# Tuning an antibody against a 2Fe-2S ferredoxin

The starting design is an antibody Fv modelled against a 2Fe-2S ferredoxin-type domain-containing protein from Pseudomonadota. Its heavy chain (HC) and light chain (LC) sit across a helical stretch of the target and the neighbouring loops.

Target sequence: MSEPISVHVTTREGEQRTVTQGADHQTLMQVLYDEDIGVEAICGGCISCATCHVLIEPEWMSKLPERDQAELMLLQYAEHYDPDRSRLSCQLELGPEIDGMPLTIAPEE

Starting design: VH: QVQLVQSGAEVKKPGASVKVSCKGSGYTFTDYYIHWVRQAPGQRLEWIGEINPENGYTKYNQKFKGRVTLTVDISASTAYMELSSLRSEDTAVYYCARFDVEEGEFVSIWGQGTLVTVSS VL: DVVMTQSPLSLPVTPGEPASISCRSSQSFNERILMFFLNWYLQKPGQSPQLLIYGVSNRASGVPDRFSGSGSGTDFTLKISRVEAEDVGVYYCMQLLQSPYTFGQGTKVEIK

Folding the sequences together gives this model.
Amino acid sequence: MSEPISVHVTTREGEQRTVTQGADHQTLMQVLYDEDIGVEAICGGCISCATCHVLIEPEWMSKLPERDQAELMLLQYAEHYDPDRSRLSCQLELGPEIDGMPLTIAPEE
Amino acid sequence: QVQLVQSGAEVKKPGASVKVSCKGSGYTFTDYYIHWVRQAPGQRLEWIGEINPENGYTKYNQKFKGRVTLTVDISASTAYMELSSLRSEDTAVYYCARFDVEEGEFVSIWGQGTLVTVSS
Amino acid sequence: DVVMTQSPLSLPVTPGEPASISCRSSQSFNERILMFFLNWYLQKPGQSPQLLIYGVSNRASGVPDRFSGSGSGTDFTLKISRVEAEDVGVYYCMQLLQSPYTFGQGTKVEIK
Repeated sequence: MSEPISVHVTTREGEQRTVTQGADHQTLMQVLYDEDIGVEAICGGCISCATCHVLIEPEWMSKLPERDQAELMLLQYAEHYDPDRSRLSCQLELGPEIDGMPLTIAPEE
Repeated sequence: QVQLVQSGAEVKKPGASVKVSCKGSGYTFTDYYIHWVRQAPGQRLEWIGEINPENGYTKYNQKFKGRVTLTVDISASTAYMELSSLRSEDTAVYYCARFDVEEGEFVSIWGQGTLVTVSS
Repeated sequence: DVVMTQSPLSLPVTPGEPASISCRSSQSFNERILMFFLNWYLQKPGQSPQLLIYGVSNRASGVPDRFSGSGSGTDFTLKISRVEAEDVGVYYCMQLLQSPYTFGQGTKVEIK
């Protein structure tokens, strides 16, 4: 149906990788987890933990859906919270609007 | 002192709409989400939705999507909940609330509630 | 939706006796994130809900120490060590983690 999208990831070690959406991926977290990039999925994709924390470039943040209050409350108490960049990757659905998006994996909590 | 003060009780007929107001005072209105929760007689509390007054972002319980609209008037420090196509089962007390974390402590502040009665 | 299930739904108590209310979630919650998001409220007759316990076990400001909360995973408990007449009302557990945010059915505590 739609073309698979890709994102540009900077790992915790500073390595830059391009990862591409697989056929069964619906969220950014699923792609990152399956590529073994250090994102944990302890909550199974629910907004119930901050282990899927990523840092998005501010230019791209305005293109993403707004964070709801639960996401904000979780992120605000993460050690490496950045109000201009922090998102939970489990809350970001894959689609054309994020194709080519650069992101950084947040430091380990 | 932080307060949420709601508009008075309403009596409506089926098919009408109701708009309940919630005025916030004692804090910076745009810094905090406003939530709406209702309680039909003898029933559990039921979350309706949330609004961010700073930018107008809303999220609704899917049960009410299509019938509920949340808005704010920043200049009046007031949030509104409008529910359309009223039915008798919409008879309930409607609350506005803040759910926040302040200095590591969870804070929950509720309006006094607004009874909406839907009867023919 | 996360379903919150309370038991008992009605709890007649004798003043001075302990009381215990159970809340079970349809989804397991990670302890790391429970610090704010699993809450207990008391709704006294004719009043708005009042926060008693947040994050499973933390008493809200002004709440007497006879109230305590505990639990993990899917099973959570509110205890009142010695029930007083002012404790009558309906107790609700609530999850504020996954939208739509949900409450238990309520447990009506009343004096026998």

Numbering runs sequentially along each chain. HC Tyr33, His35, Tyr57 and Lys59 surround the polar target segment from Glu66 to Gln69. Hydrophobic residues from both chains cover target Met73, Leu74 and Tyr77, while the LC also reaches the target loop around Ser48.

All structures and effects here come from computation, with nothing measured in the laboratory. Each mutant is built on and compared with the current lead, the best design so far.

## LC glutamine 27 to asparagine and LC leucine 97 to tyrosine

LC Gln27 grazes target Cys46, and LC Leu97 rests on target Ser48. Predicted binding is about the same, so the starting design stays. LC Asn27 has no steady partner, while LC Tyr97 keeps the Ser48 contact and adds a backbone hydrogen bond. The HC gains contacts too, showing that extra contacts need not improve a design.

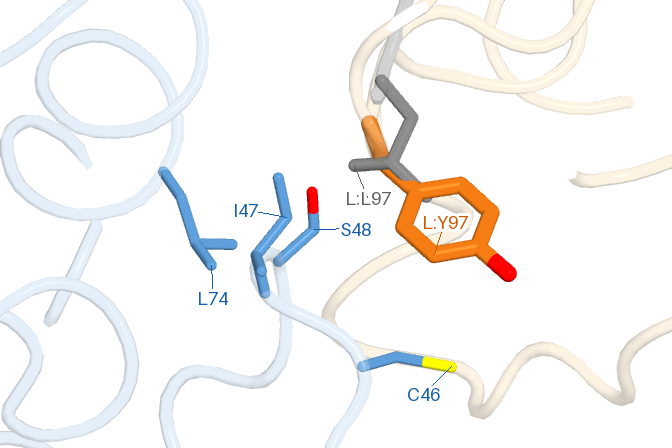
LC leucine 97 to tyrosine, with the old side chain gray, the new one orange and target residues, including Ser48, blue. The close-ups each come from a single predicted structure, whose polar contacts are dashed; the description keeps to bonds found in a majority of the models.

## HC tyrosine 33 to valine, HC aspartate 100 to tyrosine and LC phenylalanine 37 to tyrosine

HC Tyr33 hydrogen-bonds to the backbone of target Arg67 and lies against Asp68, Gln69 and Leu72. HC Asp100 skims target Gln69, and LC Phe37 covers target Met73 and Leu74. Together, the mutations are predicted to diminish binding and are dropped. No reliable placement emerges, perhaps because valine lacks both the reach and the hydroxyl of tyrosine.

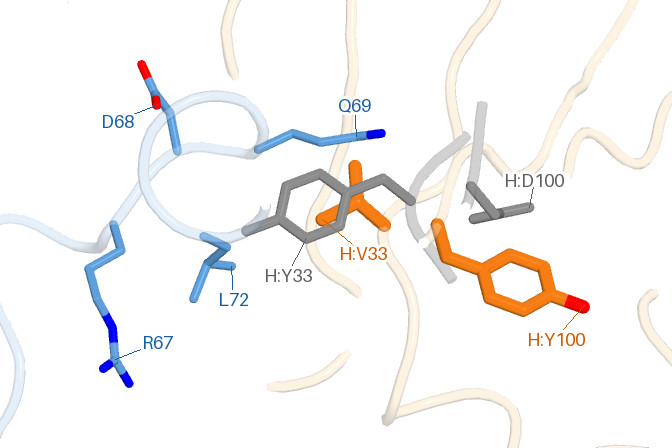
HC tyrosine 33 to valine and aspartate 100 to tyrosine, near target Arg67 and Gln69.

## HC phenylalanine 106 to lysine and LC isoleucine 33 to valine

HC Phe106 meets target Met73, while LC Ile33 touches target Ser48, Cys49 and Leu74. Predicted binding diminishes, and the lead stands. The mutant's contacts are uncertain, but a charged lysine probably makes a poor neighbour for nonpolar methionine.

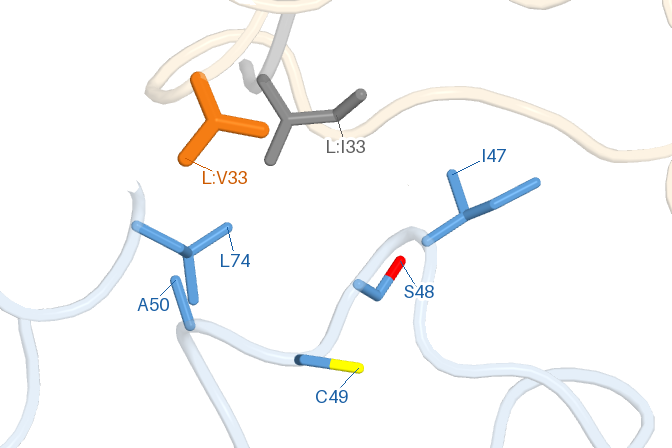
LC isoleucine 33 to valine, beside target Ser48, Cys49 and Leu74.

## HC phenylalanine 99 to histidine and LC phenylalanine 36 to methionine

HC Phe99 hydrogen-bonds through its backbone to target Gln69, and LC Phe36 leans on target Tyr77. This pair is predicted to diminish binding and is set aside. The complex cannot be modelled with confidence. Methionine may give up useful aromatic packing, or histidine may unsettle the HC loop.

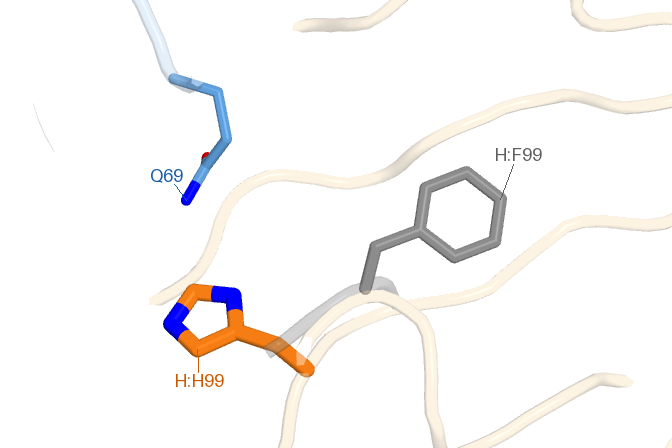
HC phenylalanine 99 to histidine, with target Gln69.

## HC tyrosine 33 to valine, HC tyrosine 57 to asparagine and HC valine 101 to threonine

HC Tyr33 and Tyr57 together cover target Glu66 through Gln69, and HC Val101 touches target Tyr77. The mutations diminish predicted binding, so none is kept. With no dependable structure, one can only infer that removing two rings and making valine polar sacrifices too much packing.

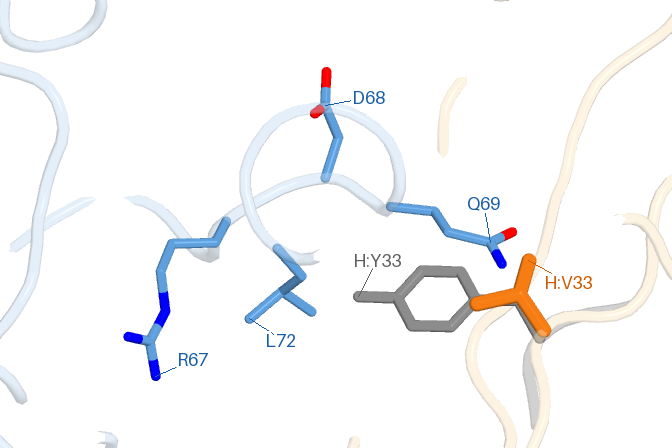
HC tyrosine 33 to valine, overlaid on the lead's pose near target Arg67 and Leu72.

## LC asparagine 30 to serine and LC leucine 97 to valine

LC Asn30 brushes target Ile42 and Ser48, and LC Leu97 sits against that same serine. Binding is predicted to hold roughly steady, and the lead is unchanged. LC Ser30 still brushes Ile42 and LC Val97 still reaches Ser48, suggesting that smaller side chains suffice here.

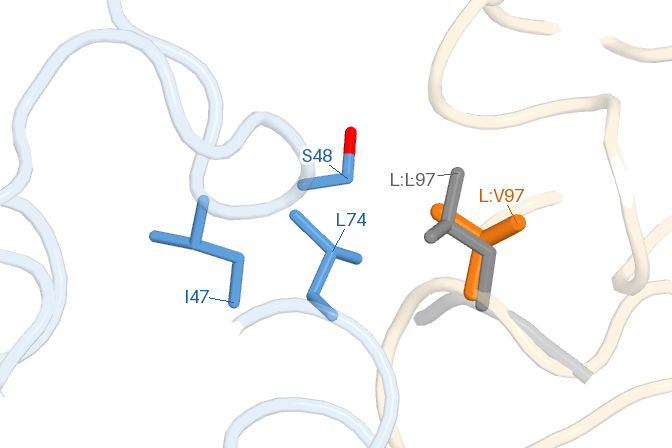
LC leucine 97 to valine, near target Ile47, Ser48 and Leu74.

## HC valine 101 to tyrosine and LC glutamine 98 to leucine

HC Val101 contacts target Tyr77, whereas LC Gln98 only skirts target Cys46 and Ile47. The prediction is diminished binding, and both mutations are discarded. Where this mutant sits is unclear; tyrosine may be too bulky for the space beside Tyr77.

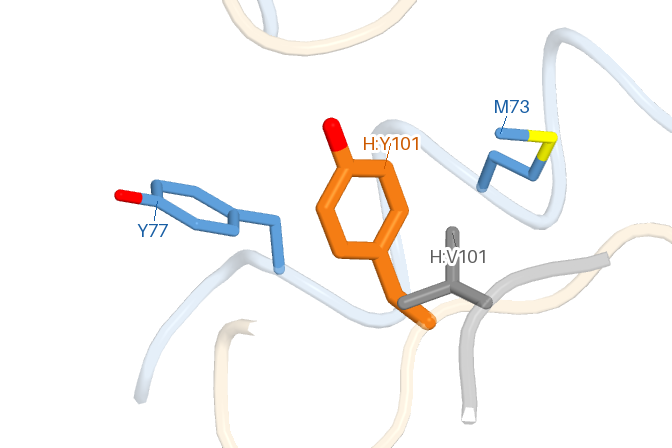
HC valine 101 to tyrosine, beside target Met73 and Tyr77.

## HC glutamate 50 to aspartate and LC asparagine 30 to threonine

HC Glu50 holds a negative charge near target Asp68, itself negative, and LC Asn30 lightly touches target Ile42 and Ser48. These conservative mutations are predicted to diminish binding and are not retained. Aspartate keeps the like charge on a shorter side chain, but there are no trustworthy contacts to explain the loss.

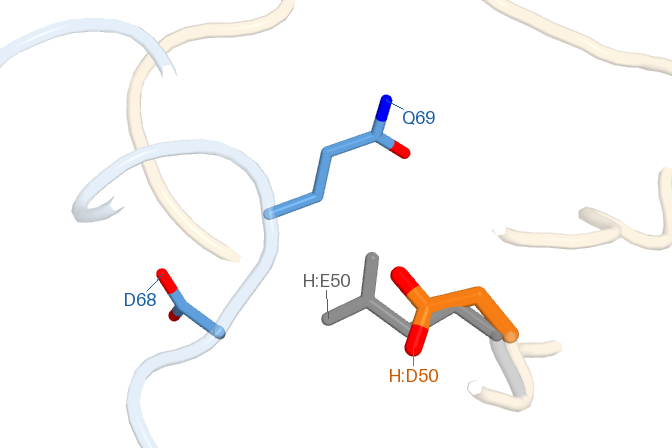
HC glutamate 50 to aspartate, overlaid on the lead's pose near target Asp68 and Gln69.

## HC tyrosine 33 to phenylalanine, LC phenylalanine 37 to threonine and LC leucine 97 to valine

HC Tyr33 bonds to the target Arg67 backbone, LC Phe37 presses on target Met73 and Leu74, and LC Leu97 meets target Ser48. The combination is predicted to boost binding greatly, and this mutant becomes the current lead.

HC Phe33 keeps the ring's packing without the hydrogen bond, LC Thr37 only grazes Met73, and LC Val97 stays on Ser48. These contacts do not explain the gain. Possibly the large ring at LC 37 crowds the helix and threonine relieves it, although no mutant isolates that change.

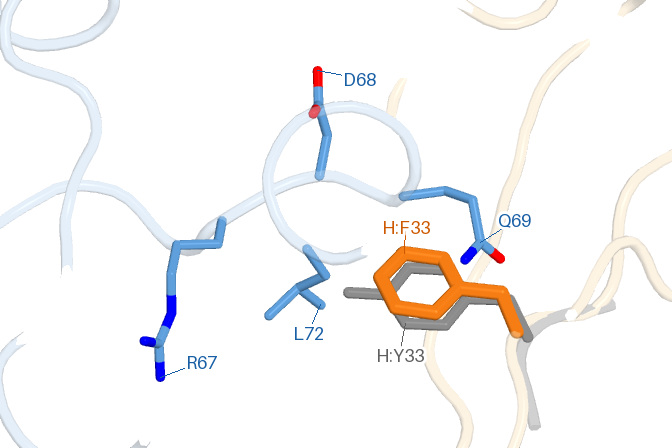
HC tyrosine 33 to phenylalanine, with target Arg67, Asp68, Gln69 and Leu72.

## HC tyrosine 57 to alanine and LC tyrosine 101 to arginine

HC Tyr57 lies over target Glu66 and Asp68. LC Tyr101 touches target Ala70 and hydrogen-bonds to its backbone. Replacing both is predicted to diminish binding, so the tyrosines stay. HC Ala57 loses steady contact, while LC Arg101 forms a salt bridge with Asp68 that apparently cannot repay the loss of two rings.

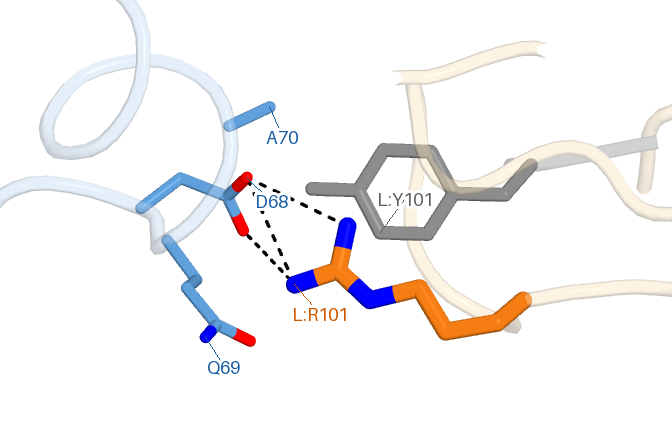
LC tyrosine 101 to arginine, near target Asp68, Gln69 and Ala70.

## HC phenylalanine 33 to tyrosine and HC asparagine 55 to serine

HC Phe33 rests on target Asp68, Gln69 and Leu72, and HC Asn55 hydrogen-bonds to target Glu66. A predicted boost in binding makes this mutant the current lead. HC Tyr33 regains the Arg67 backbone bond, HC Ser55 preserves the Glu66 bond, and further packing appears on target Asp68, Gln69 and Met73. The restored hydroxyl plausibly anchors the ring, though serine may contribute too.

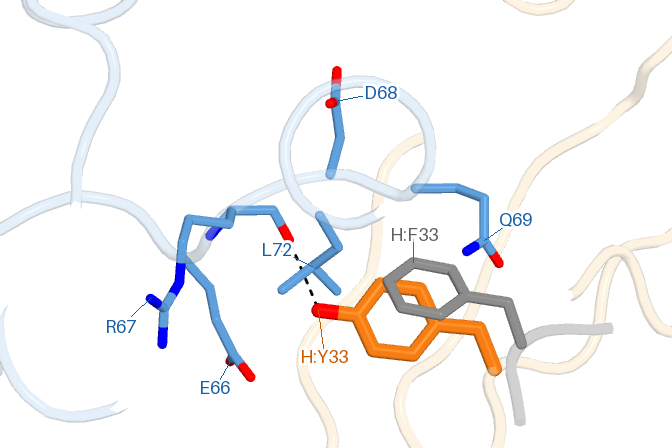
HC phenylalanine 33 to tyrosine, with target Glu66 through Gln69 and Leu72.

## HC tyrosine 33 to serine and LC leucine 96 to tyrosine

HC Tyr33 again engages target Arg67 through Gln69 and Leu72, while LC Leu96 contacts target Met73. Predicted binding diminishes sharply, leaving the lead in place. The mutant finds no convincing orientation. Serine could leave a gap on the HC side while tyrosine overfills the LC side.

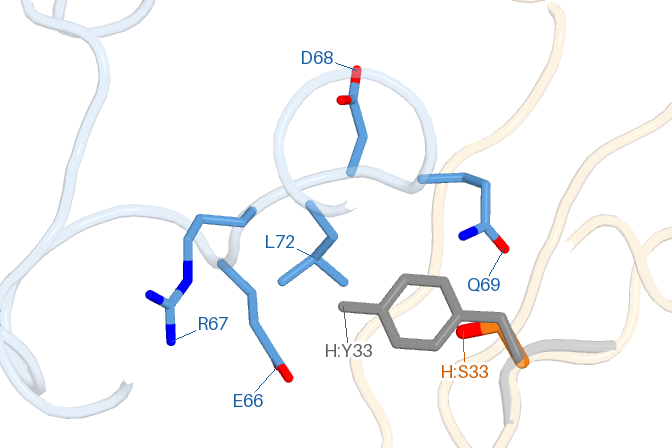
HC tyrosine 33 to serine, overlaid on the lead's pose near target Arg67 and Leu72.

## HC tyrosine 57 to arginine and HC lysine 59 to glutamate

HC Tyr57 covers target Glu66 and Asp68, and HC Lys59 forms a salt bridge with Asp68. The mutations are predicted to diminish binding severely and are dropped. The new geometry is unresolved, but glutamate likely turns attraction into repulsion, which a nearby arginine seems unable to offset.

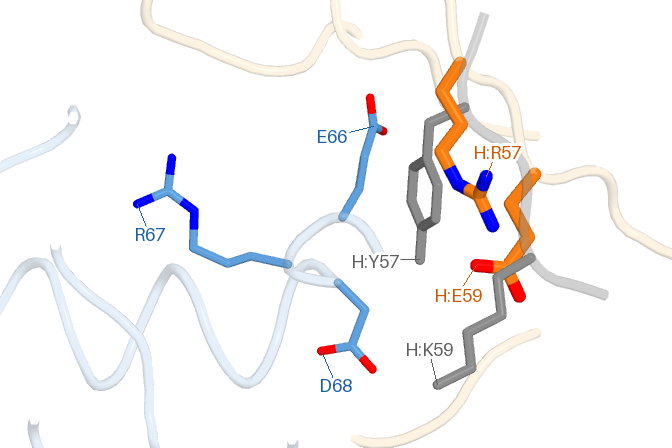
HC tyrosine 57 to arginine and lysine 59 to glutamate, near target Glu66 and Asp68.

## LC isoleucine 33 to serine and LC glutamine 98 to valine

LC Ile33 sits against target Ser48 and Leu74, and LC Gln98 makes faint contact with target Cys46 and Ile47. This pair is predicted to boost binding, and both mutations enter the current lead. LC Ser33 only skims the target and LC Val98 has no steady partner, yet LC Leu96 now reaches target Gln69 and Ala70. Trimming side chains beside the target loop may let the LC settle onto the helix.

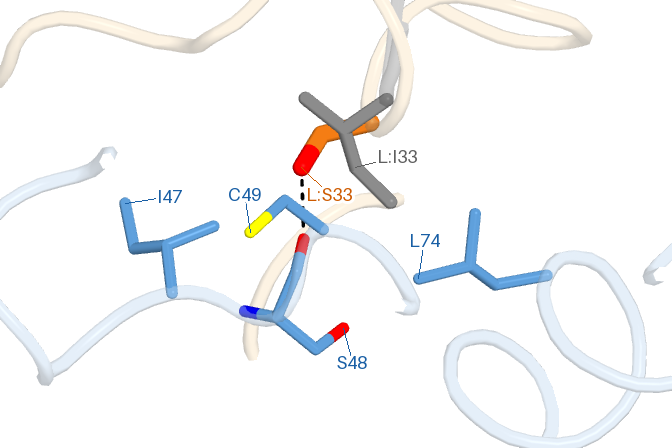
LC isoleucine 33 to serine, near target Ile47, Ser48 and Leu74.

## LC asparagine 30 to serine and LC serine 33 to isoleucine

LC Asn30 and Ser33 both lightly touch the target loop around Ile47 and Ser48. Changing them is predicted to diminish binding, so the lead holds. LC Ile33 packs against target Ser48, Cys49 and Leu74, but LC Leu96 loses its new contacts and LC Arg32 loses a salt bridge to target Glu109. Since serine at LC 30 appears tolerated in an earlier mutant, isoleucine is the likelier cause, perhaps acting as a wedge.

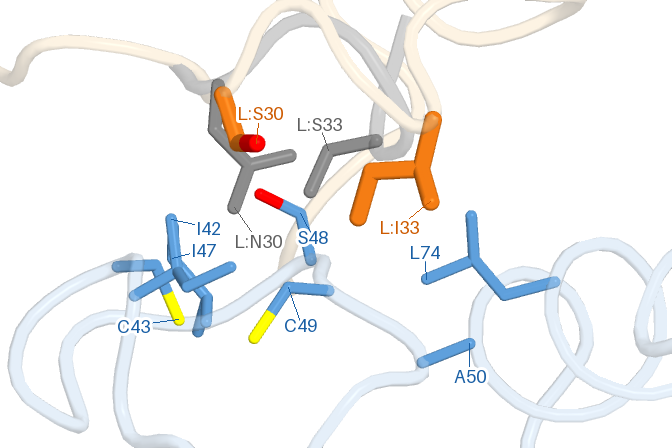
LC serine 33 to isoleucine and asparagine 30 to serine, near target Ser48, Cys49 and Leu74.

## HC tyrosine 33 to phenylalanine, LC serine 33 to isoleucine and LC tyrosine 101 to phenylalanine

Both tyrosines hydrogen-bond to target backbone, HC Tyr33 at Arg67 and LC Tyr101 at Gln69 and Ala70. LC Ser33 brushes target Ile47, Ser48 and Leu74. With diminished predicted binding, this mutant is passed over. The phenylalanines retain some packing but neither makes those bonds, and LC Ile33 meets target Cys49 and Leu74. Missing hydroxyls and renewed crowding could both matter.

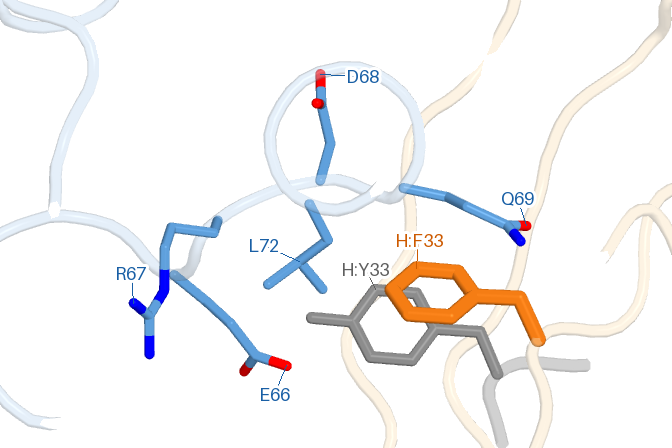
HC tyrosine 33 to phenylalanine, beside target Glu66 through Gln69 and Leu72.

## HC tyrosine 57 to leucine, LC asparagine 30 to methionine and LC arginine 32 to serine

HC Tyr57 rests on target Glu66 and Asp68, and LC Asn30 borders the target's Ser48 loop. LC Arg32 touches target Cys49 and pairs with Glu109. Binding is predicted to diminish greatly, and nothing is carried forward. No firm arrangement emerges; losing a ring and a salt bridge may loosen both chains at once.

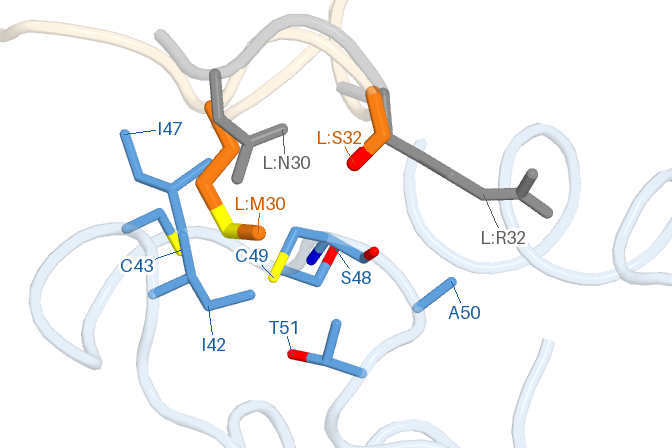
LC arginine 32 to serine and asparagine 30 to methionine, overlaid on the lead's pose near target Ser48 and Cys49.

## The final lead and what the target wants

The best design overall carries HC asparagine 55 to serine and four LC mutations: isoleucine 33 to serine, phenylalanine 37 to threonine, leucine 97 to valine and glutamine 98 to valine. Together they are predicted to boost binding greatly over the start, with moderate confidence in the modelled interface.

Final design: VH: QVQLVQSGAEVKKPGASVKVSCKGSGYTFTDYYIHWVRQAPGQRLEWIGEINPESGYTKYNQKFKGRVTLTVDISASTAYMELSSLRSEDTAVYYCARFDVEEGEFVSIWGQGTLVTVSS VL: DVVMTQSPLSLPVTPGEPASISCRSSQSFNERSLMFTLNWYLQKPGQSPQLLIYGVSNRASGVPDRFSGSGSGTDFTLKISRVEAEDVGVYYCMQLVVSPYTFGQGTKVEIK

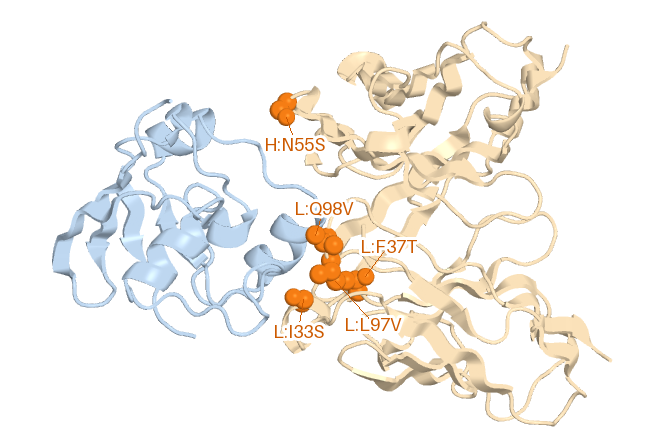
The final complex, with the target pale blue, the binder pale orange and side chains that differ from the start as orange spheres.

The predictions favor tyrosines at HC 33 and LC 101, where a ring packs and a hydroxyl can reach target backbone. Target Glu66 and Asp68 suit an aromatic residue at HC 57, a positive charge at HC 59 and small hydrogen-bonding residues at HC 52 and 55, while HC His35 holds target Gln69. Nonpolar HC Val101, HC Phe106, LC Phe36 and LC Leu96 cover target Met73 and Tyr77, and LC Arg32 complements target Glu109.

At LC 33 and 37, the predictions favor small polar side chains, even at the expense of local contact. They argue against shrinking HC 33 or 57, making HC 59 acidic, or adding bulk at HC 101 or LC 96. Because every mutant combines mutations, each single-position preference remains an inference.